# Side-chain substitutions in a nanobody against an Enterococcus DUF3324 protein

A lysine stands amid the strands of this binding site, offering a long hydrocarbon stem for packing and a charged tip for pairing. It belongs to the target, a DUF3324 domain-containing protein from Enterococcus, of which the sequence here may be a single domain.

Target sequence: MKAILIRNSEKESSPNLKLKKAYADQSDGRNVIKANLQNPNASYMFGLTTSVEIYKKETKEPYLSIKKEKIDVAPNTNFDLLVPLEGKKLAPGHYQAVVKGAWKEKRWNLHTDFEITDDASGPIE

Starting nanobody: QLQLVESGGGLVQAGGSMRLSCAASRNIELDEVGWHRQAPGKQRELVAKILFDIPDYADSVKGRFTISRDNTKNTVYLQMNSLKVEDTAVYYCAAVVSRTGEDYWGQGTQVTVSS

Modelled complex:
């Protein structure tokens, strides 16, 4: 597949990565966003590079972004990409996660919507 | 909006080298950027693309062309070595904005390879 075809299509390809969900969670007492990716293939992907951008639904600019390089992904597994908030707050509301991936000639551009609520794993503080 | 400006084209002898630059109006580190070319009477074709620092090349240019980026300058490069007459074309820089799926194109720069 050429770059133009990837630009014009967000369809799954084979072998494939899937973005199953994105959600707010806590890791070591800190709020984070997790983006859950699935490798449904029967083979390893060595050297995957990904990015995660988090948008508030009403804005054009990303609120959070991170790049993860040289990820080795086991066959038939799923995993979380962690997006630390680094001092920013993540108010209740509607959000979109945009995950891009590159591995060899394969490219992914995956989107999912998610919501943050007051009661998400929610401490009162 | 994203604007792309190509530079570096011109006339070169077969076997020579040339470097094209594509300057972007904003940070494009997380965008996929590519070079395309169109020879007279032919369809526009992908030459090379890069996402993050991972390139992909058309078979006709593998081993001769190198795509790279300098994110501090918001610029993507195409280093073209061992040029052939059939590499003669207008070369276009293009980027796909991941959230919107919109594509942006530069104005093109002519590369002419003489024998």
């Amino acid at each position: 597949m050429k770059a133009i075809l990837i630009r014009n299509s967000e369809k799954e390809s084979s072998p494939n990565l899937k973005l199953k969900k994105a959600y707010a969670d806590q890791s070591d007492g800190r709020n984070v966003i997790k983006a859950n990716l699935q490798n449904p293939n029967a083979s390893y992907m060595f050297g995957l590079t990904t990015s995660v951008e988090i948008y508030k639904k009403e804005t054009k600019e990303p609120y959070l972004s991170i790049k993860k390089e040289k990820i080795d992904v086991a066959p038939n597994t799923n995993f979380d990409l962690l997006v630390p908030l680094e001092g920013k707050k993540l108010a209740p509301g509607h959000y979109q996660a945009v995950v891009k991936g590159a591995w060899k000639e394969k490219r992914w551009n995956l989107h999912t919507d998610f919501e943050i609520t007051d009661d998400a794993s929610g401490p009162i503080e | 909006q994203l604007q792309l400006v190509e530079s570096g084209g011109g006339l070169v002898q077969a076997g020579g080298s040339m470097r094209l630059s594509c300057a972007a109006s904003r940070n494009i580190e997380l965008d996929e950027v590519g070079w395309h070319r169109q020879a007279p009477g032919k369809q526009r074709e992908l030459v090379a693309k890069i996402l993050f620092d991972i390139p992909d090349y058309a078979d006709s240019v593998k081993g001769r062309f190198t795509i790279s980026r300098d994110n501090t300058k918001n610029t993507v490069y195409l280093q073209m070595n061992s040029l052939k007459v059939e590499d003669t074309a207008v070369y276009y820089c293009a980027a796909v904005v991941s959230r919107t799926g919109e594509d942006y194109w530069g104005q093109g720069t002519q590369v002419t390879v003489s024998s």

Every structure and effect on binding below is a computed estimate, presumably reasonable but never measured. Numbering runs sequentially along each chain and follows no antibody scheme.

In the starting complex, all three of the binder's CDR loops reach that lysine, the target's K100. Each variant is built on and compared with the incumbent, the best design so far.

## F52N

The binder's F52, in CDR2, lies across the target's T49, T50, S51, K67, K100, G101 and A102. By the model's reckoning, the F52N variant binds far more weakly than the incumbent.

No reliable complex emerges, so the new contacts are unknown. Asparagine is probably too small and polar to cover this patch of short side chains and lysine stems.

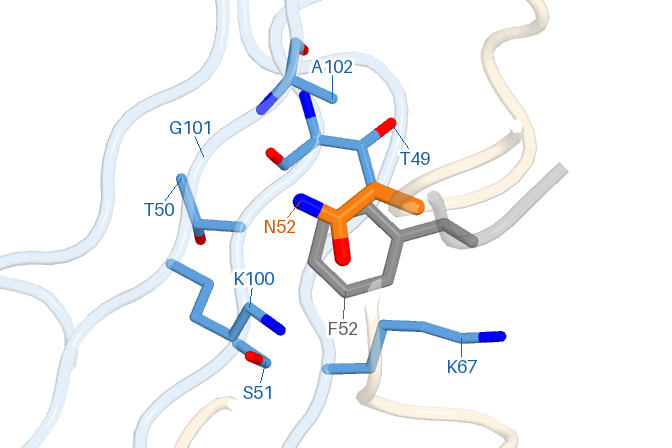
F52N laid onto the earlier pose, with the old side chain gray, the new one orange, and target residues including T49, S51 and K100 blue. Throughout, dashed lines are the polar contacts of just the one model drawn; a bond that most other predictions lack is treated as absent in the text.

## L51D/R99F

The binder's L51, in CDR2, rests against the target's K100, A102 and R107. In CDR3, R99 touches target Y55 and V98 and hydrogen-bonds to Q96 and the T59 backbone. When you put L51D/R99F into the binder, predicted affinity falls steeply.

The model cannot place this variant with confidence. A carboxylate may be a poor replacement for leucine's nonpolar packing, but either substitution could be responsible.

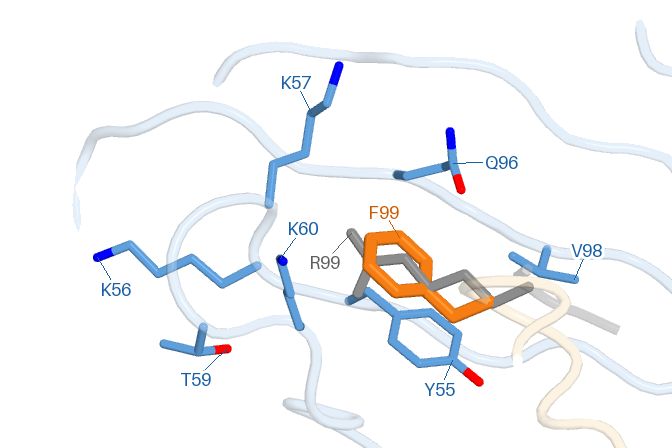
R99F with target residues including Y55, T59, Q96 and V98.

## L51I

This substitution moves the branch point of the binder side chain that meets the target's K100, A102 and R107. L51I is predicted to be unfavorable for binding.

Isoleucine keeps only the K100 contact, and the binder shifts. Target R107 loses its salt bridge to binder E32 and its backbone hydrogen bond with binder I54, although binder R26 gains a salt bridge to target E61. Since the two isomers are similarly hydrophobic, shape seems to matter here.

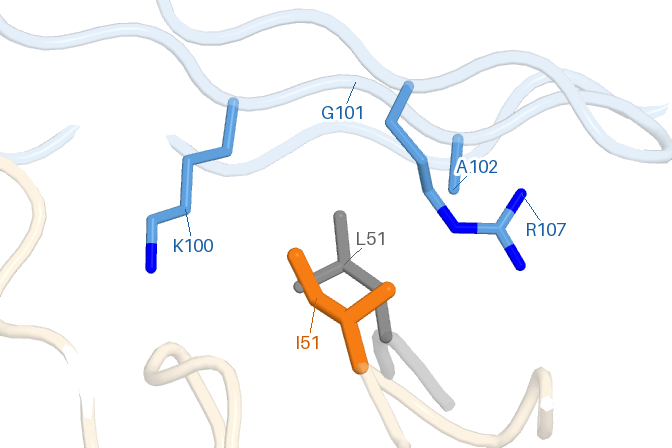
L51I beside the target's K100, G101, A102 and R107.

## V96E

The binder's V96, in CDR3, only grazes the target's K100. The model flags V96E as probably tighter than the incumbent, and the substitution is carried forward.

Glutamate forms a salt bridge with K100, while binder L30 loses its backbone hydrogen bond to that lysine. Turning a marginal contact into a charge pair likely outweighs the loss.

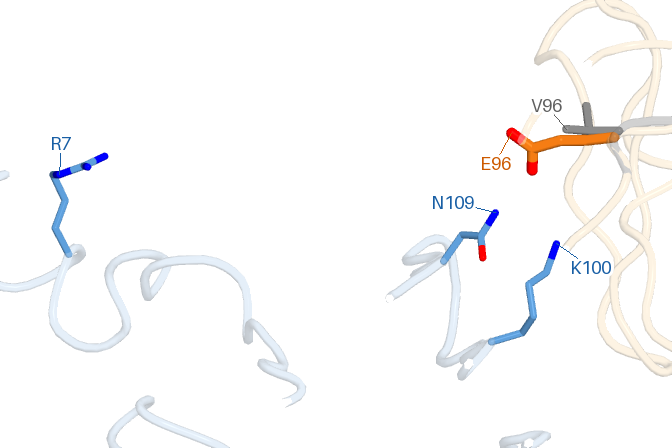
V96E with the target's R7, K100 and N109.

## R99L

The binder's R99 lies against target Y55 and V98, with hydrogen bonds to Q96, the T59 backbone and, through its own backbone, H111. As modelled, the R99L variant binds about as well as the incumbent, which stays in place.

Leucine contacts target Y55, K60 and Q96, and binder L30 regains its K100 hydrogen bond and touches target K67. Arginine's polar contacts therefore appear replaceable.

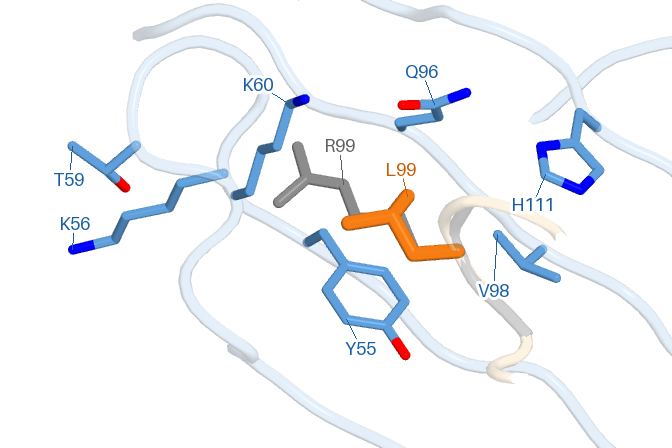
R99L among target residues including Y55, K60, Q96 and V98.

## E32K/L51V

The binder's E32, in CDR1, pairs with the target's R107, while L51 leans on target K100 and R107. With E32K/L51V in the binder, computed affinity drops sharply.

There is no dependable pose to inspect. Lysine would bring a positive charge toward arginine, and valine is shorter than leucine and branched like isoleucine. Both could hurt, and this variant cannot separate them.

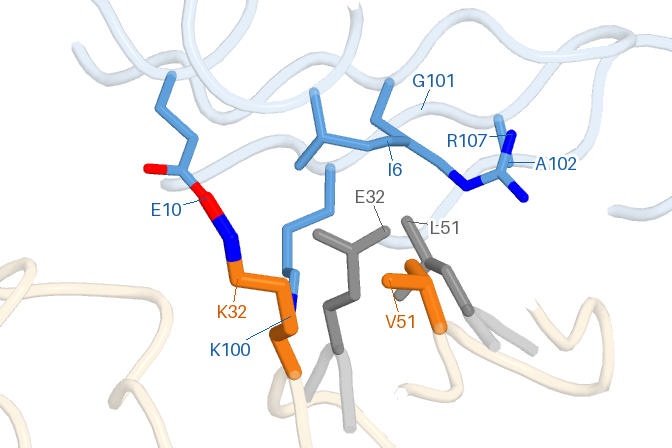
E32K/L51V with target residues including K100, A102 and R107.

## F52Y/I54E

Binder F52 covers the patch around target S51 and G101, and its CDR2 neighbor I54 touches target A102 and makes a backbone hydrogen bond to R107. F52Y/I54E is unfavorable for binding in the prediction.

Tyrosine keeps most of the ring's packing and adds hydrogen bonds to S51 and to the backbones of S51 and K100. Glutamate retains the contacts of isoleucine. One possible reason for the loss is that taking these polar groups out of water costs more than the new bonds repay, though neither substitution is tested alone.

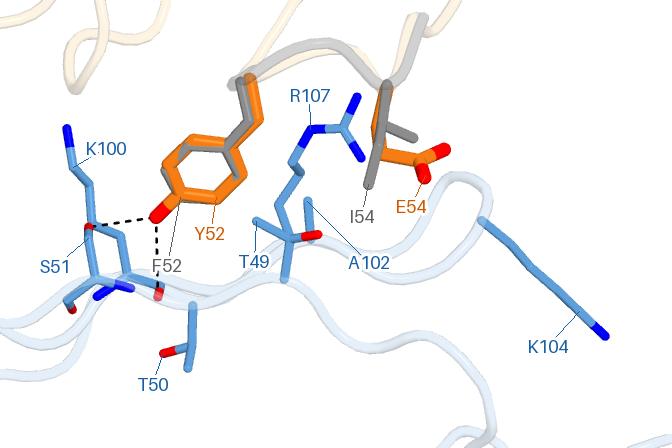
F52Y/I54E with target residues including S51, K100, A102 and R107.

## R99P

Binder R99 still contacts the target's Y55 and V98 and hydrogen-bonds with T59, Q96 and H111. R99P is flagged as a probable gain in predicted affinity, and it joins V96E in the incumbent.

Proline sits against target Y55 and K60. Binder S98 gives up its packing on K100 and its backbone hydrogen bonds to target N109 and H111. Meanwhile, binder D31 gains a salt bridge to K100, and L30 recovers its K67 contact and K100 hydrogen bond. Because leucine here makes little difference, the benefit may come from proline's restraint on the loop more than from removing a charge.

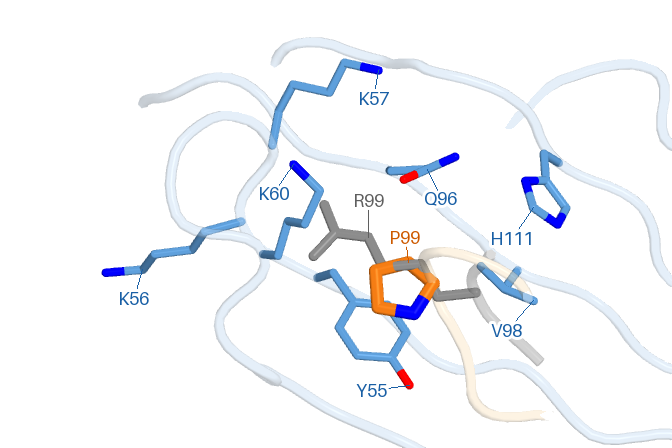
R99P with target residues including Y55, K60 and H111.

## L30Y/S98L

Binder L30, in CDR1, nestles against the target's S51, E53 and K67. In CDR3, S98 now touches target Y55 and V98 and hydrogen-bonds to K100. The model rates the L30Y/S98L variant a much weaker binder than the incumbent.

Tyrosine keeps the old contacts and extends to target S65 and I66. L98 meets V98 and K100 but lacks serine's hydrogen bond and Y55 contact. Those losses, or the added bulk at either position, may explain the result.

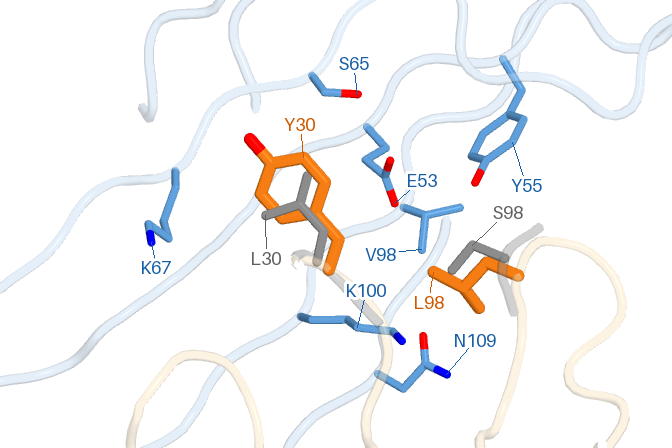
L30Y/S98L with target residues including E53, Y55, K67 and K100.

## I54L/S98F

The binder's I54 contacts target A102 and R107, and its S98 sits by target Y55, V98 and K100. When you introduce I54L/S98F, expected affinity falls a long way.

The prediction settles on no trustworthy arrangement. A phenyl ring in serine's place is the more drastic change and could crowd the target's strands, but this pair alone does not establish that.

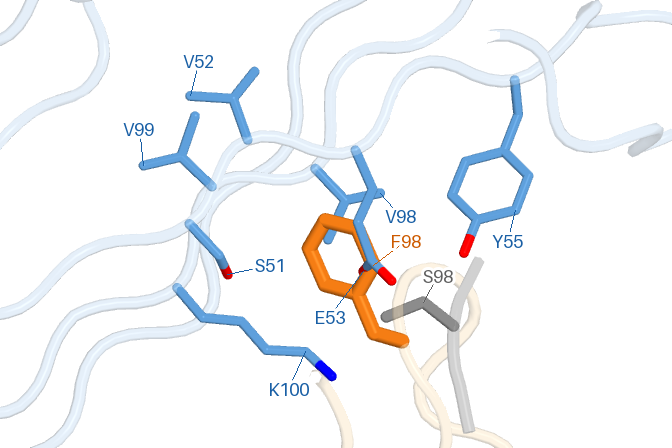
S98F laid onto the earlier pose, with target residues including E53, Y55, V98 and K100.

## S98R/P99E

Binder S98 and P99 share the target's Y55, with S98 also reaching V98 and K100, and P99 reaching K60. S98R/P99E is computed to be strongly unfavorable for binding.

The pose is too uncertain to yield contacts. Arginine would put bulk and positive charge near K100, while glutamate would remove proline's restraint, and either might disturb CDR3.

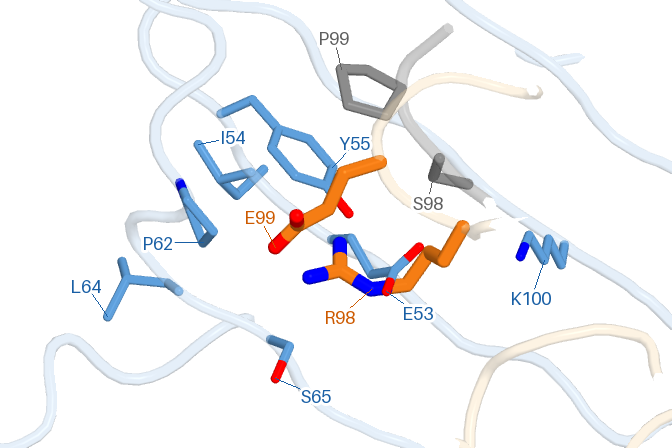
S98R/P99E laid onto the earlier pose, with target residues including E53, Y55 and K100.

## L30R

Binder L30 fits against the target's S51, E53 and K67, and its backbone hydrogen-bonds to K100. The model flags L30R as probably far looser than the incumbent.

Arginine keeps the backbone bond but trades the packing for a hydrogen bond to target S65, forming no salt bridge with E53. Binder L51 also loses touch with target A102, and binder S98 with target V98. Despite its polar residues, this patch seems to prefer a compact nonpolar partner.

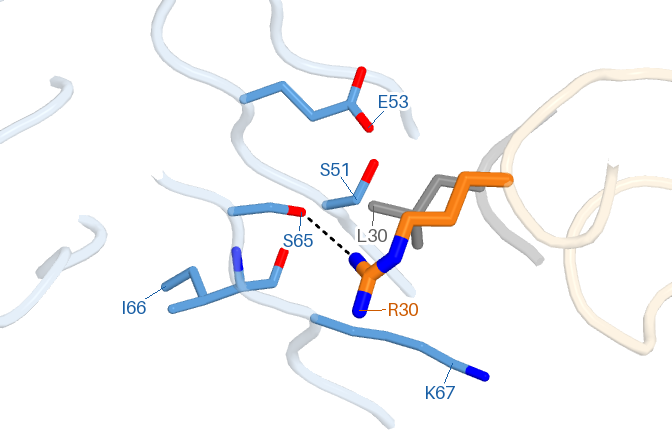
L30R with the target's S51, E53, S65, I66 and K67.

## L30D

Here a short acid replaces the same binder leucine over target S51, E53 and K67. By the model's estimate, the L30D variant is a far weaker binder than the incumbent.

The binder shifts, and aspartate touches target I66 and pairs with K68. Binder E29 and F52 also move from K67 to K68. The new salt bridges apparently cannot make up for leucine's fit, and since both charges fare badly here, lost packing is the likely common cause.

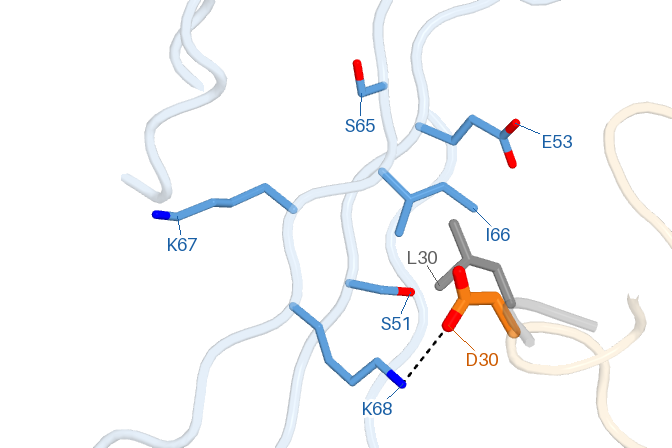
L30D with target residues including E53, I66, K67 and K68.

## E29Y/S98Y

The binder's E29, in CDR1, forms a salt bridge with target K67, while S98 contacts target Y55, V98 and K100. Put E29Y/S98Y into the binder, and modelled affinity plunges.

No convincing complex is found. The loss could reflect the missing charge pair, a large ring at position 98, or both.

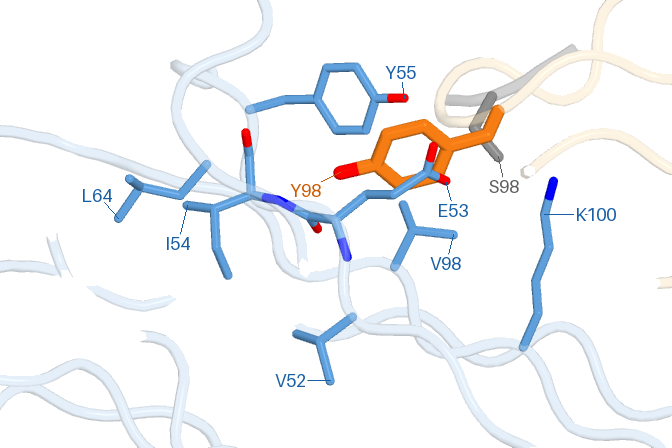
S98Y laid onto the earlier pose, with target residues including E53, Y55, V98 and K100.

## L51Y

Binder L51 is tucked against the target's K100, A102 and R107. L51Y is predicted to be highly unfavorable for binding.

The variant has no well-defined pose, so contacts cannot explain the result. Tyrosine may be too large for the space, which agrees with the sensitivity to shape suggested by L51I.

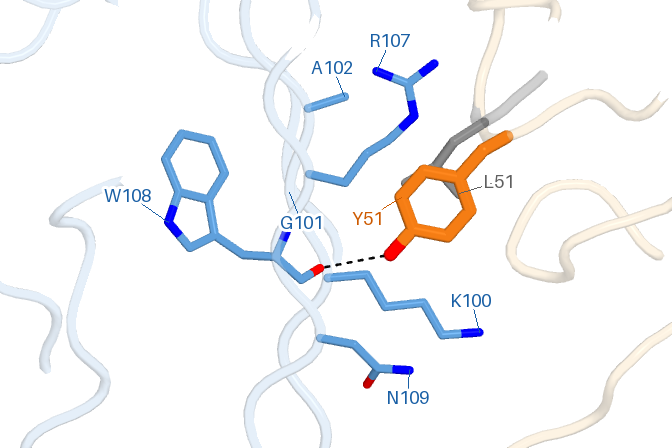
L51Y with target residues including K100, A102, R107 and W108.

## I54L/D103L

Binder I54 touches the target's A102 and R107 and makes a backbone hydrogen bond to R107. D103, in CDR3, has no consistent contact with the target. The prediction flags I54L/D103L as probably tighter, and this variant becomes the incumbent.

L54 keeps those contacts and adds target E105, while L103 still has no steady partner. Binder D56 gains a salt bridge to R107, though binder K49 brings a like charge close to it. The binder loses the D31 salt bridge to K100, the L51 contact with A102 and a backbone hydrogen bond from P55 to R107.

A better fit around R107 is plausible, but the credit cannot be divided between the substitutions. The result does suggest that S98F was the harmful member of I54L/S98F.

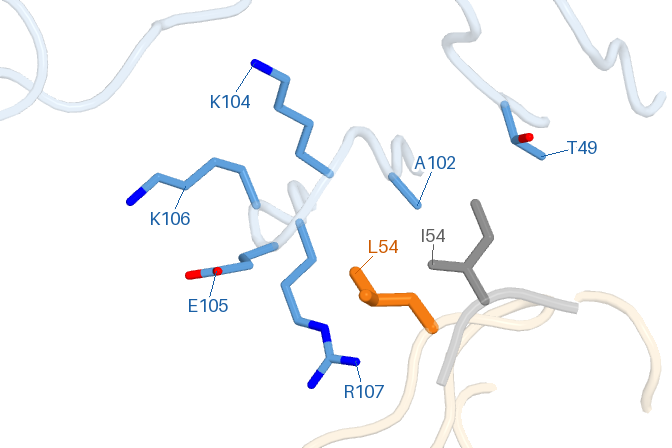
I54L with target residues including A102, E105 and R107.

## V96E/R99P/I54L/D103L

The best design of the series carries these four substitutions. Its interface is confidently modelled, and it is predicted to bind far better than the starting nanobody.

Final sequence: QLQLVESGGGLVQAGGSMRLSCAASRNIELDEVGWHRQAPGKQRELVAKILFDLPDYADSVKGRFTISRDNTKNTVYLQMNSLKVEDTAVYYCAAEVSPTGELYWGQGTQVTVSS

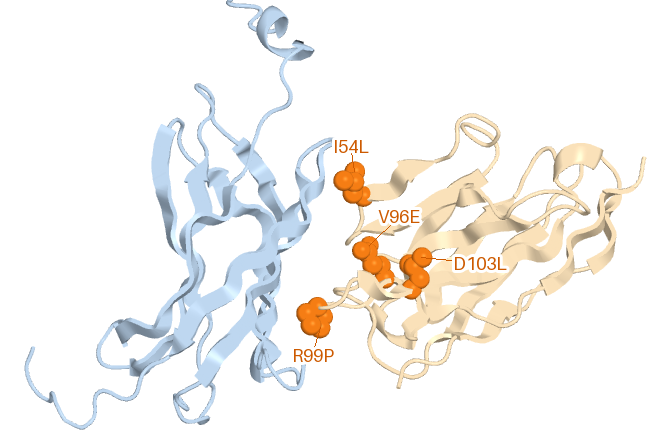
The whole final complex, with the target pale blue, the binder pale orange and the side chains that differ from the start as orange spheres.

## What this target wants from a binder

The predictions favor closely fitted nonpolar side chains across the target's strands. Binder F52 covers the patch around T49 and G101, L51 lies on K100 and R107, and L30 meets S51, E53 and K67. Leucine at binder position 54, tested only alongside other substitutions, extends this surface toward target E105.

Around that core, the favored design pairs acids with the target's basic residues. Glutamate at binder position 96 has the clearest support, having paired with K100 when introduced, although that bridge is not evident in the final model. There, binder E29 pairs with target K67, and binder E32 and D56 with target R107. In CDR3, the predictions prefer proline at 99, against target Y55 and K60. They probably also prefer a small residue such as serine at 98, though every larger one came with a second substitution.

The predictions argue against a charge at binder position 30, an early-branching or aromatic side chain at 51, and a small polar one at 52. They also give little reason to trade well-fitted packing for an extra hydrogen bond or salt bridge.